# Fitting a nanobody to an SDR family oxidoreductase

The site on this SDR family oxidoreductase asks a binder to handle several kinds of chemistry at once. A glycine-rich loop exposes backbone groups, a helical stretch offers greasy side chains, and positive and negative charges sit close together nearby. Covering such a surface strips water from its polar groups, which then need new partners.

The target sequence is: MDLNLGQSRAIVTGGSRGIGRAIVEGLTSEGCRVEYCARSLPATKPSGSASSTAVQGTAVDLEDSGSTLEWLERAINRLGGLDILVLNASAMAAGNTEEAWGTNYRLEIAALTRIVDAAGPHLLKTARERGDAAIVVIGSTSAASSRKRDAYGATKAALAHVAKGLSHELAAGGVRVNMVSPGPTYFPGGIWAQLEADDPEYVRTKAGEIPLGRMATPEEIANVVVFLCSRRARFVIGANITVDGGRSDRV

The starting nanobody is: EVQLVESGGGLVQPGGSLRLSCAASRFLYSFDYTYWVRQAPGKGLEWVSEIESDTDTIKYPDSVKGRFTISRDNAKNTLYLQMNSLRPEDTAVYYCAALDEDGGGDYSPNLAYRGQGTLVTVSS

Modelled complex:
């Protein structure tokens, strides 16, 4: 299947490692030009293309409104427009303290809203001129679990609600909004790799609880995201696709 | 900062019992998993019990099943490990541990936690 992404211009938040890095690599391997941000830039460029101009990264503090909006405007100007926006920055502010709720809100909800409000006109313009534009929001399977008070899970549930609302809001303008909710994902430098160094039996036990018998690779998550970004998904809006190897028992 | 502090270790004879406690600075039910892991002399870490917060599902490896019981007191915010029918091979440093499995993003670096440990010695 040809995804026809060779002329697409993309922005990815949180693109330096893990799932976000794999998304940047997947988009560039399909011919996209990609701008990404991260708290700090990686030692090796996240590119699936040999072209040195296919990807550009910028260190951005997404809690800082001014620098976030300045970067976004410059990134869109460098791209010459915007076809794809992937929202994959995450704060894992653990616990239920007022500070944890605040941090999750600022990095997950406030930053998303700020970015969408600023990027939305550009995506709408592209949809009018080219016939499609897409937003993909990276969620979590934790959003569907509400047995106990949990700032992270509650924030991800709010994110799912916001993404759904955006999908209805932007549909008339031809901009599609979808969510991908990953389960456990294994990558170098990620939490499961760190635990495996000290406690490999525990990690194997957790992987064995997944019906497919293993954790996802970041590329497996990214493949779904890249498909949703493409014109091949033109009739997909308001979806929340779980990519967790069957771990969740929800329908 | 999350802190987990174990207590209740000590010397016990084979066949004896011991109860470990773990006090936490964060509500234990807010982690995806809370568990006990041990390290015997010269060996790697071995998990010995776990509670999954979403389902309250409790799991044990075969090496301790039927002898160890994990529990959590939400009012005291304390995790317990009741160890019965202790054997010399149960001699280890026991650590209280917690995990949030959604991590490793550019903006969220720390999701696994382990205390300082408490020594359990099973010897006649």
């Amino acid at each position: 299947m040809d995804l026809n992404l060779g002329q697409s211009r993309a922005i990815v938040t949180g693109g330096s490692r893990g799932i976000g890095r794999a998304i940047v690599e997947g988009l560039t391997s399909e011919g996209c030009r990609v701008e990404y941000c991260a708290r700090s830039l990686p030692a090796t460029k996240p590119s699936g293309s040999a072209s040195s101009t296919a990807v550009q990264g910028t260190a951005v503090d997404l809690e800082d409104s001014g620098s976030t909006l300045e970067w976004l405007e410059r990134a869109i100007n460098r791209l010459g427009g915007l076809d794809i926006l992937v929202l994959n920055a995450s704060a894992m502010a653990a616990g239920n303290t007022e500070e944890a709720w605040g941090t999750n809100y600022r990095l997950e909800i406030a930053a998303l809203t700020r970015i969408v409000d600023a990027a939305g006109p550009h995506l709408l313009k592209t949809a009018r001129e080219r016939g499609d534009a897409a937003i993909v929001v990276i969620g979590s399977t934790s959003a569907a679990s509400s047995r106990k008070r949990d700032a992270y899970g509650a924030t991800k549930a709010a994110l799912a609600h916001v993404a759904k609302g955006l999908s209805h809001e932007l549909a008339a303008g031809g901009v599609r909004v979808n969510m991908v909710s990953p389960g456990p994902t294994y990558f170098p430098g990620g939490i499961w790799a760190q635990l495996e160094a000290d406690d490999p039996e525990y990690v194997r036990t957790k992987a064995g609880e997944i019906p497919l018998g293993r954790m996802a690779t970041p590329e497996e998550i990214a493949n779904v995201v890249v498909f949703l970004c493409s014109r091949r998904a033109r009739f997909v809006i308001g979806a929340n696709i779980t990519v967790d190897g069957g771990r969740s028992d929800r329908v | 900062e999350v802190q987990l502090v174990e207590s209740g270790g000590g010397l016990v004879q084979p066949g004896g019992s011991l109860r470990l406690s773990c006090a936490a600075s964060r509500f234990l039910y807010s982690f995806d998993y809370t568990y006990w892991v041990r390290q015997a002399p010269g060996k790697g870490l071995e998990w010995v019990s776990e509670i999954e917060s979403d389902t309250d599902t409790i799991k044990y490896p075969d090496s301790v099943k039927g002898r160890f019981t994990i529990s959590r007191d939400n009012a005291k915010n304390t995790l317990y490990l009741q160890m019965n029918s202790l054997r010399p091979e149960d001699t280890a440093v026991y650590y209280c541990a917690a995990l949030d499995e959604d991590g490793g993003g550019d903006y969220s670096p720390n999701l696994a936690y382990r205390g300082q440990g408490t020594l359990v010695t099973v010897s006649s």

Residues are numbered sequentially along each chain, without an antibody numbering scheme. All structures and outcomes here are computed from models of the complex, and none is measured. Each candidate carries one mutation and is compared with the current lead, the best design up to that point.

## CDR3 and the surfaces around it

Changing tyrosine 107 to serine, in the binder's long CDR3 loop, weakens the modelled interaction. The tyrosine lies against target Ala38, Arg39, Leu62 and Ala89, and hydrogen bonds to the backbone of Ala38, Arg39 and Val60. With serine, the binder cannot be placed reliably. Serine keeps a hydroxyl, but it is probably too short to fill this pocket.

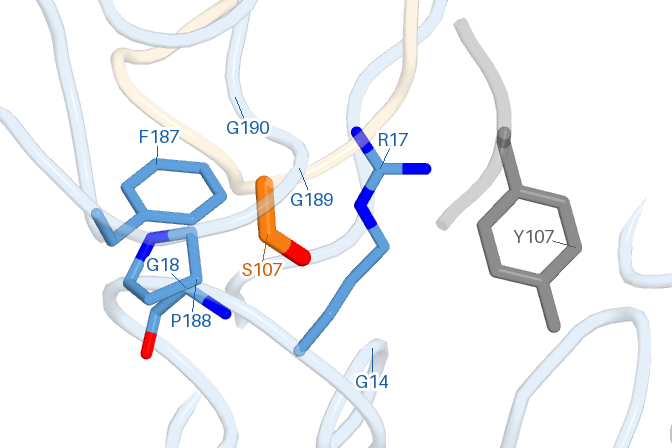
Tyrosine 107 to serine, overlaid on the lead's pose near target Gly14, Arg17 and Phe187, with the old side chain gray, the new one orange and target residues blue. In every panel, a dashed line is a polar contact in that particular model; only those that persist from model to model count as bonds in the text.

Aspartate 102 to isoleucine is predicted to be damaging. This CDR3 aspartate hydrogen bonds to target Ser140 and Ser142 and rests against Tyr152. The candidate yields no trustworthy complex, but a hydrocarbon side chain would presumably leave those serine hydroxyls without their partner.

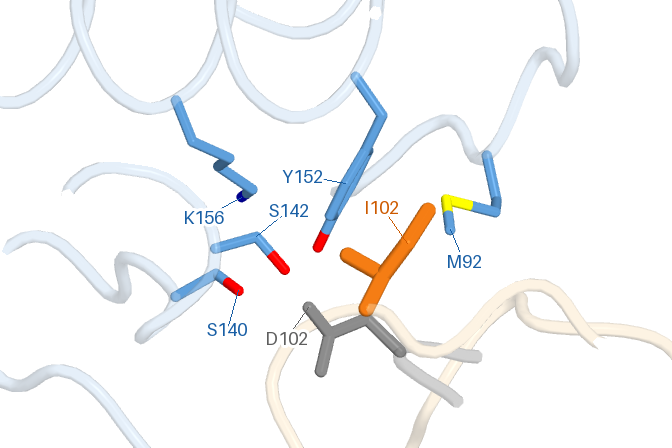
Aspartate 102 to isoleucine, superimposed on the lead's pose beside target Ser140, Ser142 and Tyr152.

With leucine 99 to valine, the modelled interaction gets weaker. Near the start of CDR3, the leucine meets a hydrophobic patch formed by target Ile191, Trp192 and Leu195. The valine version's placement is uncertain. Both residues are greasy, so valine's shorter reach or different branching is the likely problem.

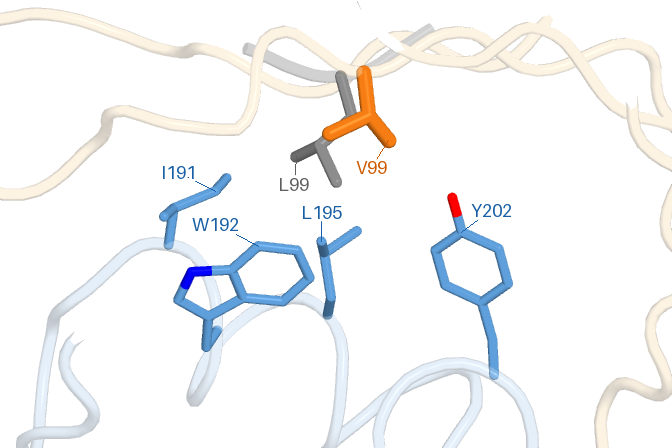
Leucine 99 to valine, with target Ile191, Trp192, Leu195 and Tyr202.

Aspartate 100 to asparagine is predicted to be advantageous, and this candidate becomes the current lead. The aspartate sits against target Met92, whereas the asparagine only grazes Ile191. Elsewhere, binder Glu101 gains a backbone hydrogen bond with target Trp192, and binder Tyr107 reaches target Leu107. On the other hand, binder Arg26 leaves target Gly95, and binder Lys59 approaches the like charge of target Lys206. Removing a charge that has no salt bridge may help this acidic loop settle, although the asparagine's own contacts do not explain the gain.

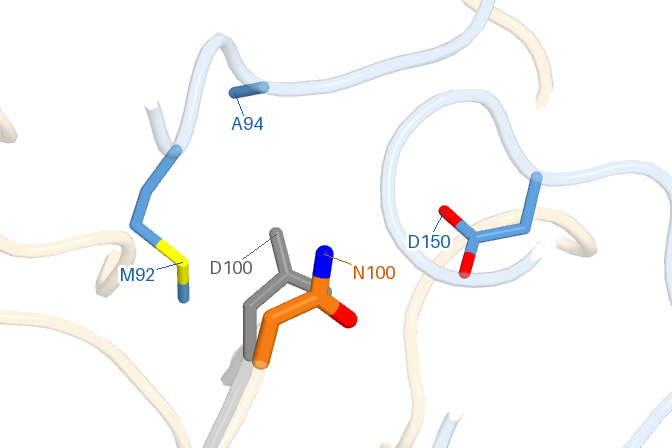
Aspartate 100 to asparagine, with target Met92, Ala94 and Asp150.

Made on this new lead, asparagine 110 to serine weakens the modelled interaction. The CDR3 asparagine touches target Ile191 and hydrogen bonds to Gln194, while the serine candidate has no dependable pose. The amide's extra length may be what lets it reach the glutamine.

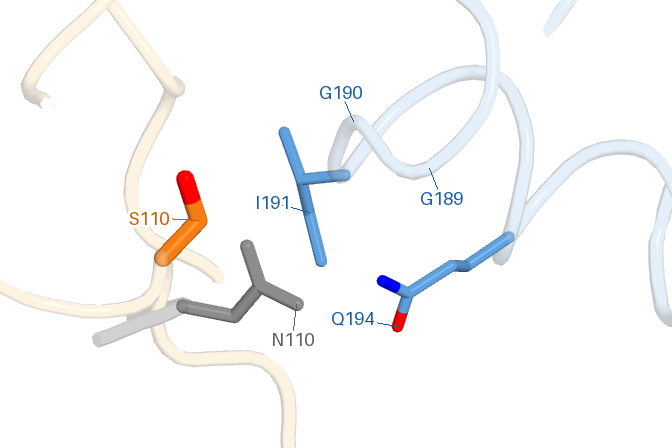
Asparagine 110 to serine, with target Gly190, Ile191 and Gln194.

## Charged and aromatic contacts across the CDRs

Lysine 59 to glutamate, in CDR2, is predicted to be severely damaging. The lysine forms a salt bridge with target Glu209, though it also lies near target Lys206. No reliable arrangement emerges after the charge reversal. Losing the bridge and facing Glu209 with another acid probably outweighs any attraction to Lys206.

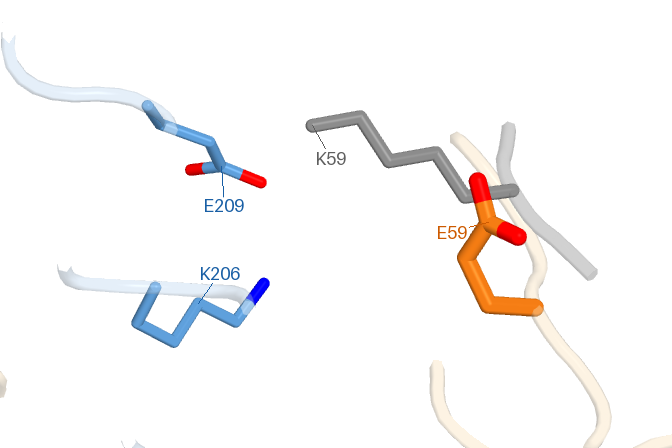
Lysine 59 to glutamate, with target Lys206 and Glu209.

Lengthening aspartate 106 to glutamate makes the modelled interaction weaker. This CDR3 aspartate nestles against target Gly14, Ser16 and Ala38, hydrogen bonding to the backbone of Gly15, Ser16 and Arg17 and to the Ser16 side chain. Backbone NH groups in glycine-rich loops often cradle a negative charge. The glutamate candidate cannot be positioned with confidence, and its extra carbon may spoil a close fit.

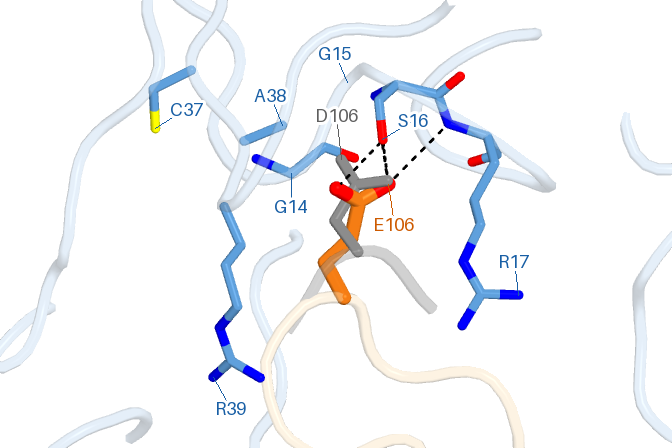
Aspartate 106 to glutamate, with target Gly14, Gly15, Ser16 and Arg17.

The modelled interaction gets much weaker with tyrosine 33 to isoleucine. In CDR1, the tyrosine leans on target Lys206 and hydrogen bonds to Arg247. The prediction leaves the new complex unresolved, but isoleucine has neither a flat ring nor a hydroxyl, and either loss could matter.

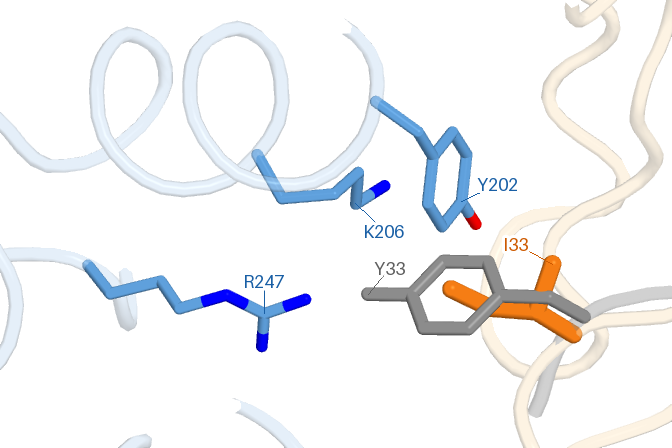
Tyrosine 33 to isoleucine, with target Tyr202, Lys206 and Arg247.

Tyrosine 107 to leucine is predicted to do heavy damage. In the current lead, this CDR3 tyrosine is surrounded by target Gly14, Ala38, Arg39, Leu62, Ala89 and Leu107, and still hydrogen bonds to the target backbone. Leucine, like serine, gives no credible pose. Together, the two results suggest that the pocket needs ring and hydroxyl combined, since neither a small polar residue nor a greasy one substitutes.

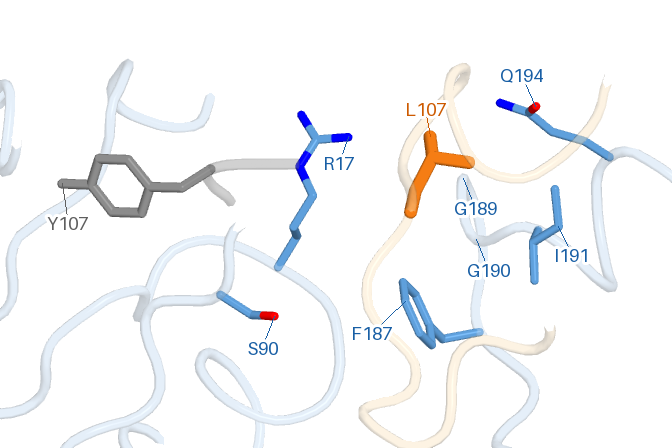
Tyrosine 107 to leucine, laid onto the lead's pose near target Arg17, Ser90, Phe187 and Ile191.

Switching glutamate 101 to valine sharply weakens the modelled interaction. This CDR3 glutamate forms a salt bridge with target Arg247 and lies along Trp192, with which it shares a backbone hydrogen bond. Where the valine candidate would sit is unclear. It cannot pair with the arginine, which plausibly accounts for much of the loss.

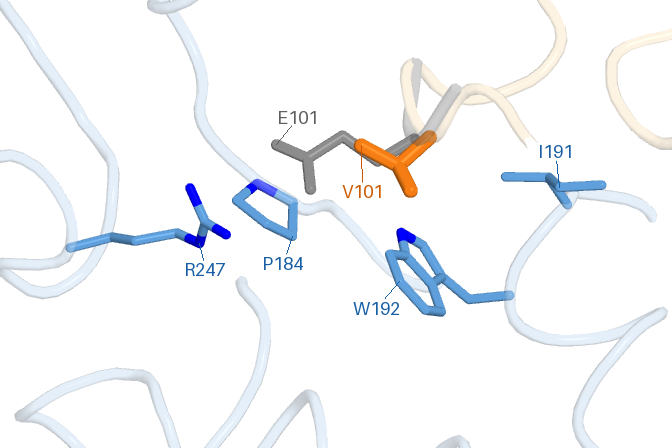
Glutamate 101 to valine, with target Pro184, Trp192 and Arg247.

## The end of CDR3 and the edge of CDR1

Alanine 112 to tyrosine makes the modelled interaction much stronger, and it joins Asn100 in the current lead. The alanine touches only target Ile191, while the tyrosine spreads across Ile191, Gln194 and Leu195. Binder Asn110 also gains packing and a hydrogen bond with the backbone of target Gly190, and binder Lys59 settles against target Glu209. In exchange, binder Leu99 loses target Ile191 and Trp192, and binder Asp54 loses a backbone hydrogen bond with target Arg147. The ring appears to cover helical surface that a methyl group cannot reach, more than repaying those losses.

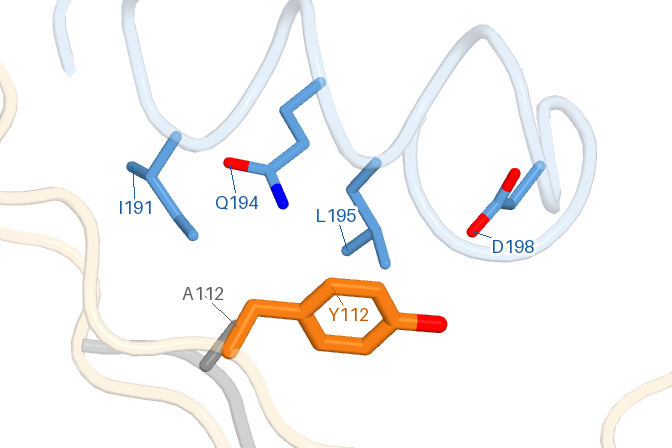
Alanine 112 to tyrosine, with target Ile191, Gln194, Leu195 and Asp198.

Tyrosine 29 to serine, in CDR1, is predicted to be advantageous and is carried forward too. Both side chains merely brush target Lys148 and Arg149, so the local contacts offer no clear explanation. Farther away, binder Leu99 regains target Trp192, and binder Lys59 loses its packing against target Glu209 while keeping the salt bridge. Shedding a bulky, little-used ring may let the binder sit a little differently.

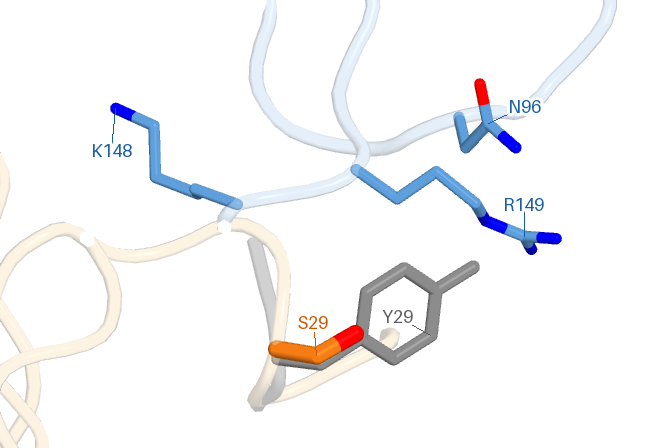
Tyrosine 29 to serine, with target Asn96, Lys148 and Arg149.

## Acids facing a helix and the glycine-rich loop

A large predicted loss follows from glutamate 50 to leucine. This CDR2 glutamate touches and hydrogen bonds to target Tyr202 and forms a salt bridge with Lys206, despite lying near the acidic Glu209. The leucine model is too uncertain to read contacts from. Any relief from repulsion seems small beside the polar interactions given up.

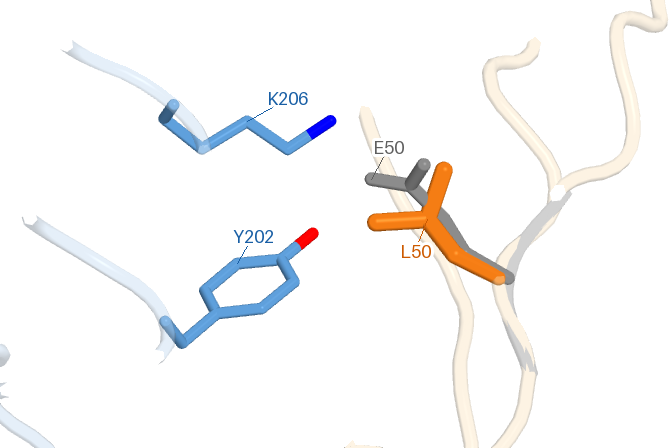
Glutamate 50 to leucine, overlaid on the lead's pose beside target Tyr202 and Lys206.

Aspartate 106 to tyrosine leaves the modelled interaction far weaker. The aspartate's hydrogen bonds to target Gly15 and Ser16 disappear. The new tyrosine instead contacts target residues including Ala38, Arg39, Leu62 and Ala89, and bonds to the backbone of Ala38, Val60 and Ser90. This is largely the pocket that binder Tyr107 uses in the lead, and Tyr107 now bonds to target Asp61. Among other shifts, binder Gly104 loses its bond to target Arg17, and binder Asn100 loses contact with target Met92. The likely lesson is that new contacts are worth little if they intrude on a neighbor's pocket and leave the glycine-rich loop unpartnered.

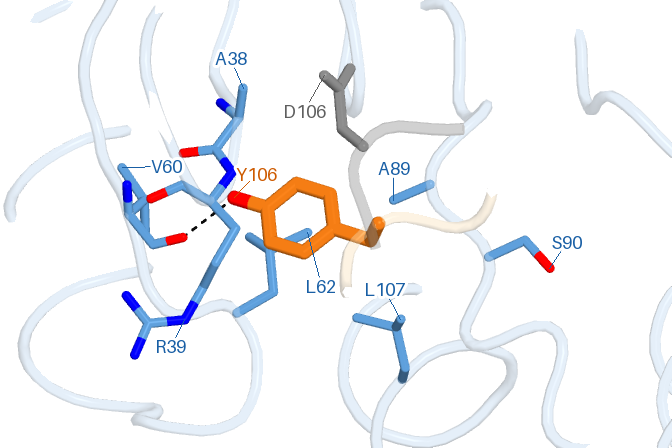
Aspartate 106 to tyrosine, with target Ala38, Arg39, Val60, Leu62 and Ala89.

Aspartate 106 to glutamate, now made on the lead containing Ser29 and Tyr112, is predicted to be strongly damaging. This time there is a pose to inspect, and the glutamate keeps the aspartate's contacts while adding target Arg17. However, binder Tyr107 loses target Gly14, binder Asn110 loses its hydrogen bond to target Gly190, and binder Leu99 trades target Tyr202 for Leu195. The glutamate's own contacts do not explain the result. Its added length may push the rest of CDR3 out of position.

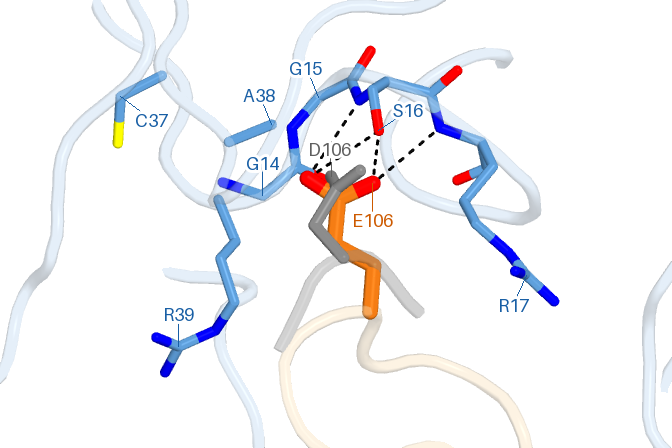
Aspartate 106 to glutamate, with target Gly15, Ser16, Arg17 and Ala38.

## The whole interface

The best design combines tyrosine 29 to serine, aspartate 100 to asparagine and alanine 112 to tyrosine. Its interface is confidently predicted, and its modelled interaction is much stronger than the starting nanobody's.

Its sequence is: EVQLVESGGGLVQPGGSLRLSCAASRFLSSFDYTYWVRQAPGKGLEWVSEIESDTDTIKYPDSVKGRFTISRDNAKNTLYLQMNSLRPEDTAVYYCAALNEDGGGDYSPNLYYRGQGTLVTVSS

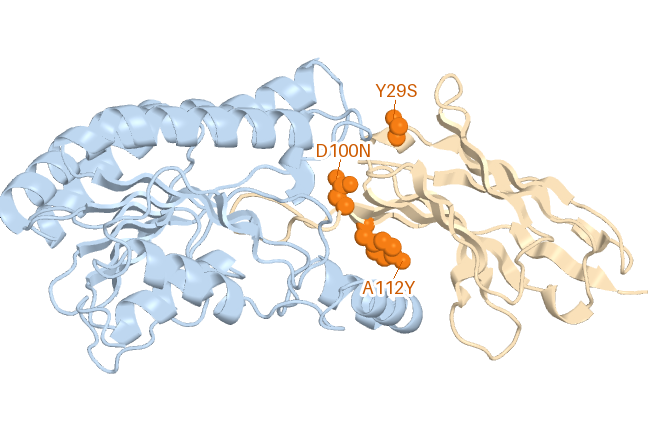
The final complex, with the target pale blue, the binder pale orange and binder side chains Ser29, Asn100 and Tyr112 as orange spheres.

The predictions favor a CDR3 that matches each patch of the target closely. Binder position 106 calls for a short acid against the glycine-rich loop, and 107 for a tyrosine in the adjoining pocket. Binder Asp102 suits target Ser140 and Ser142, binder Glu101 pairs with target Arg247, and binder Asn110 reaches target Gln194. Leucine suits binder position 99, against the hydrophobic patch. The largest predicted gain comes from binder Tyr112, which in the final model lies against target Leu195 and hydrogen bonds to Asp198.

Outside CDR3, the models favor binder Tyr33 and Glu50 beside target Lys206, and binder Lys59 opposite target Glu209. At more lightly engaged binder positions, they prefer a neutral amide at 100 and a small serine at 29. They argue against replacing paired acids with hydrocarbons, reversing the charge at 59, trimming side chains that already fit, or enlarging the aspartate at 106, even when its charge is kept.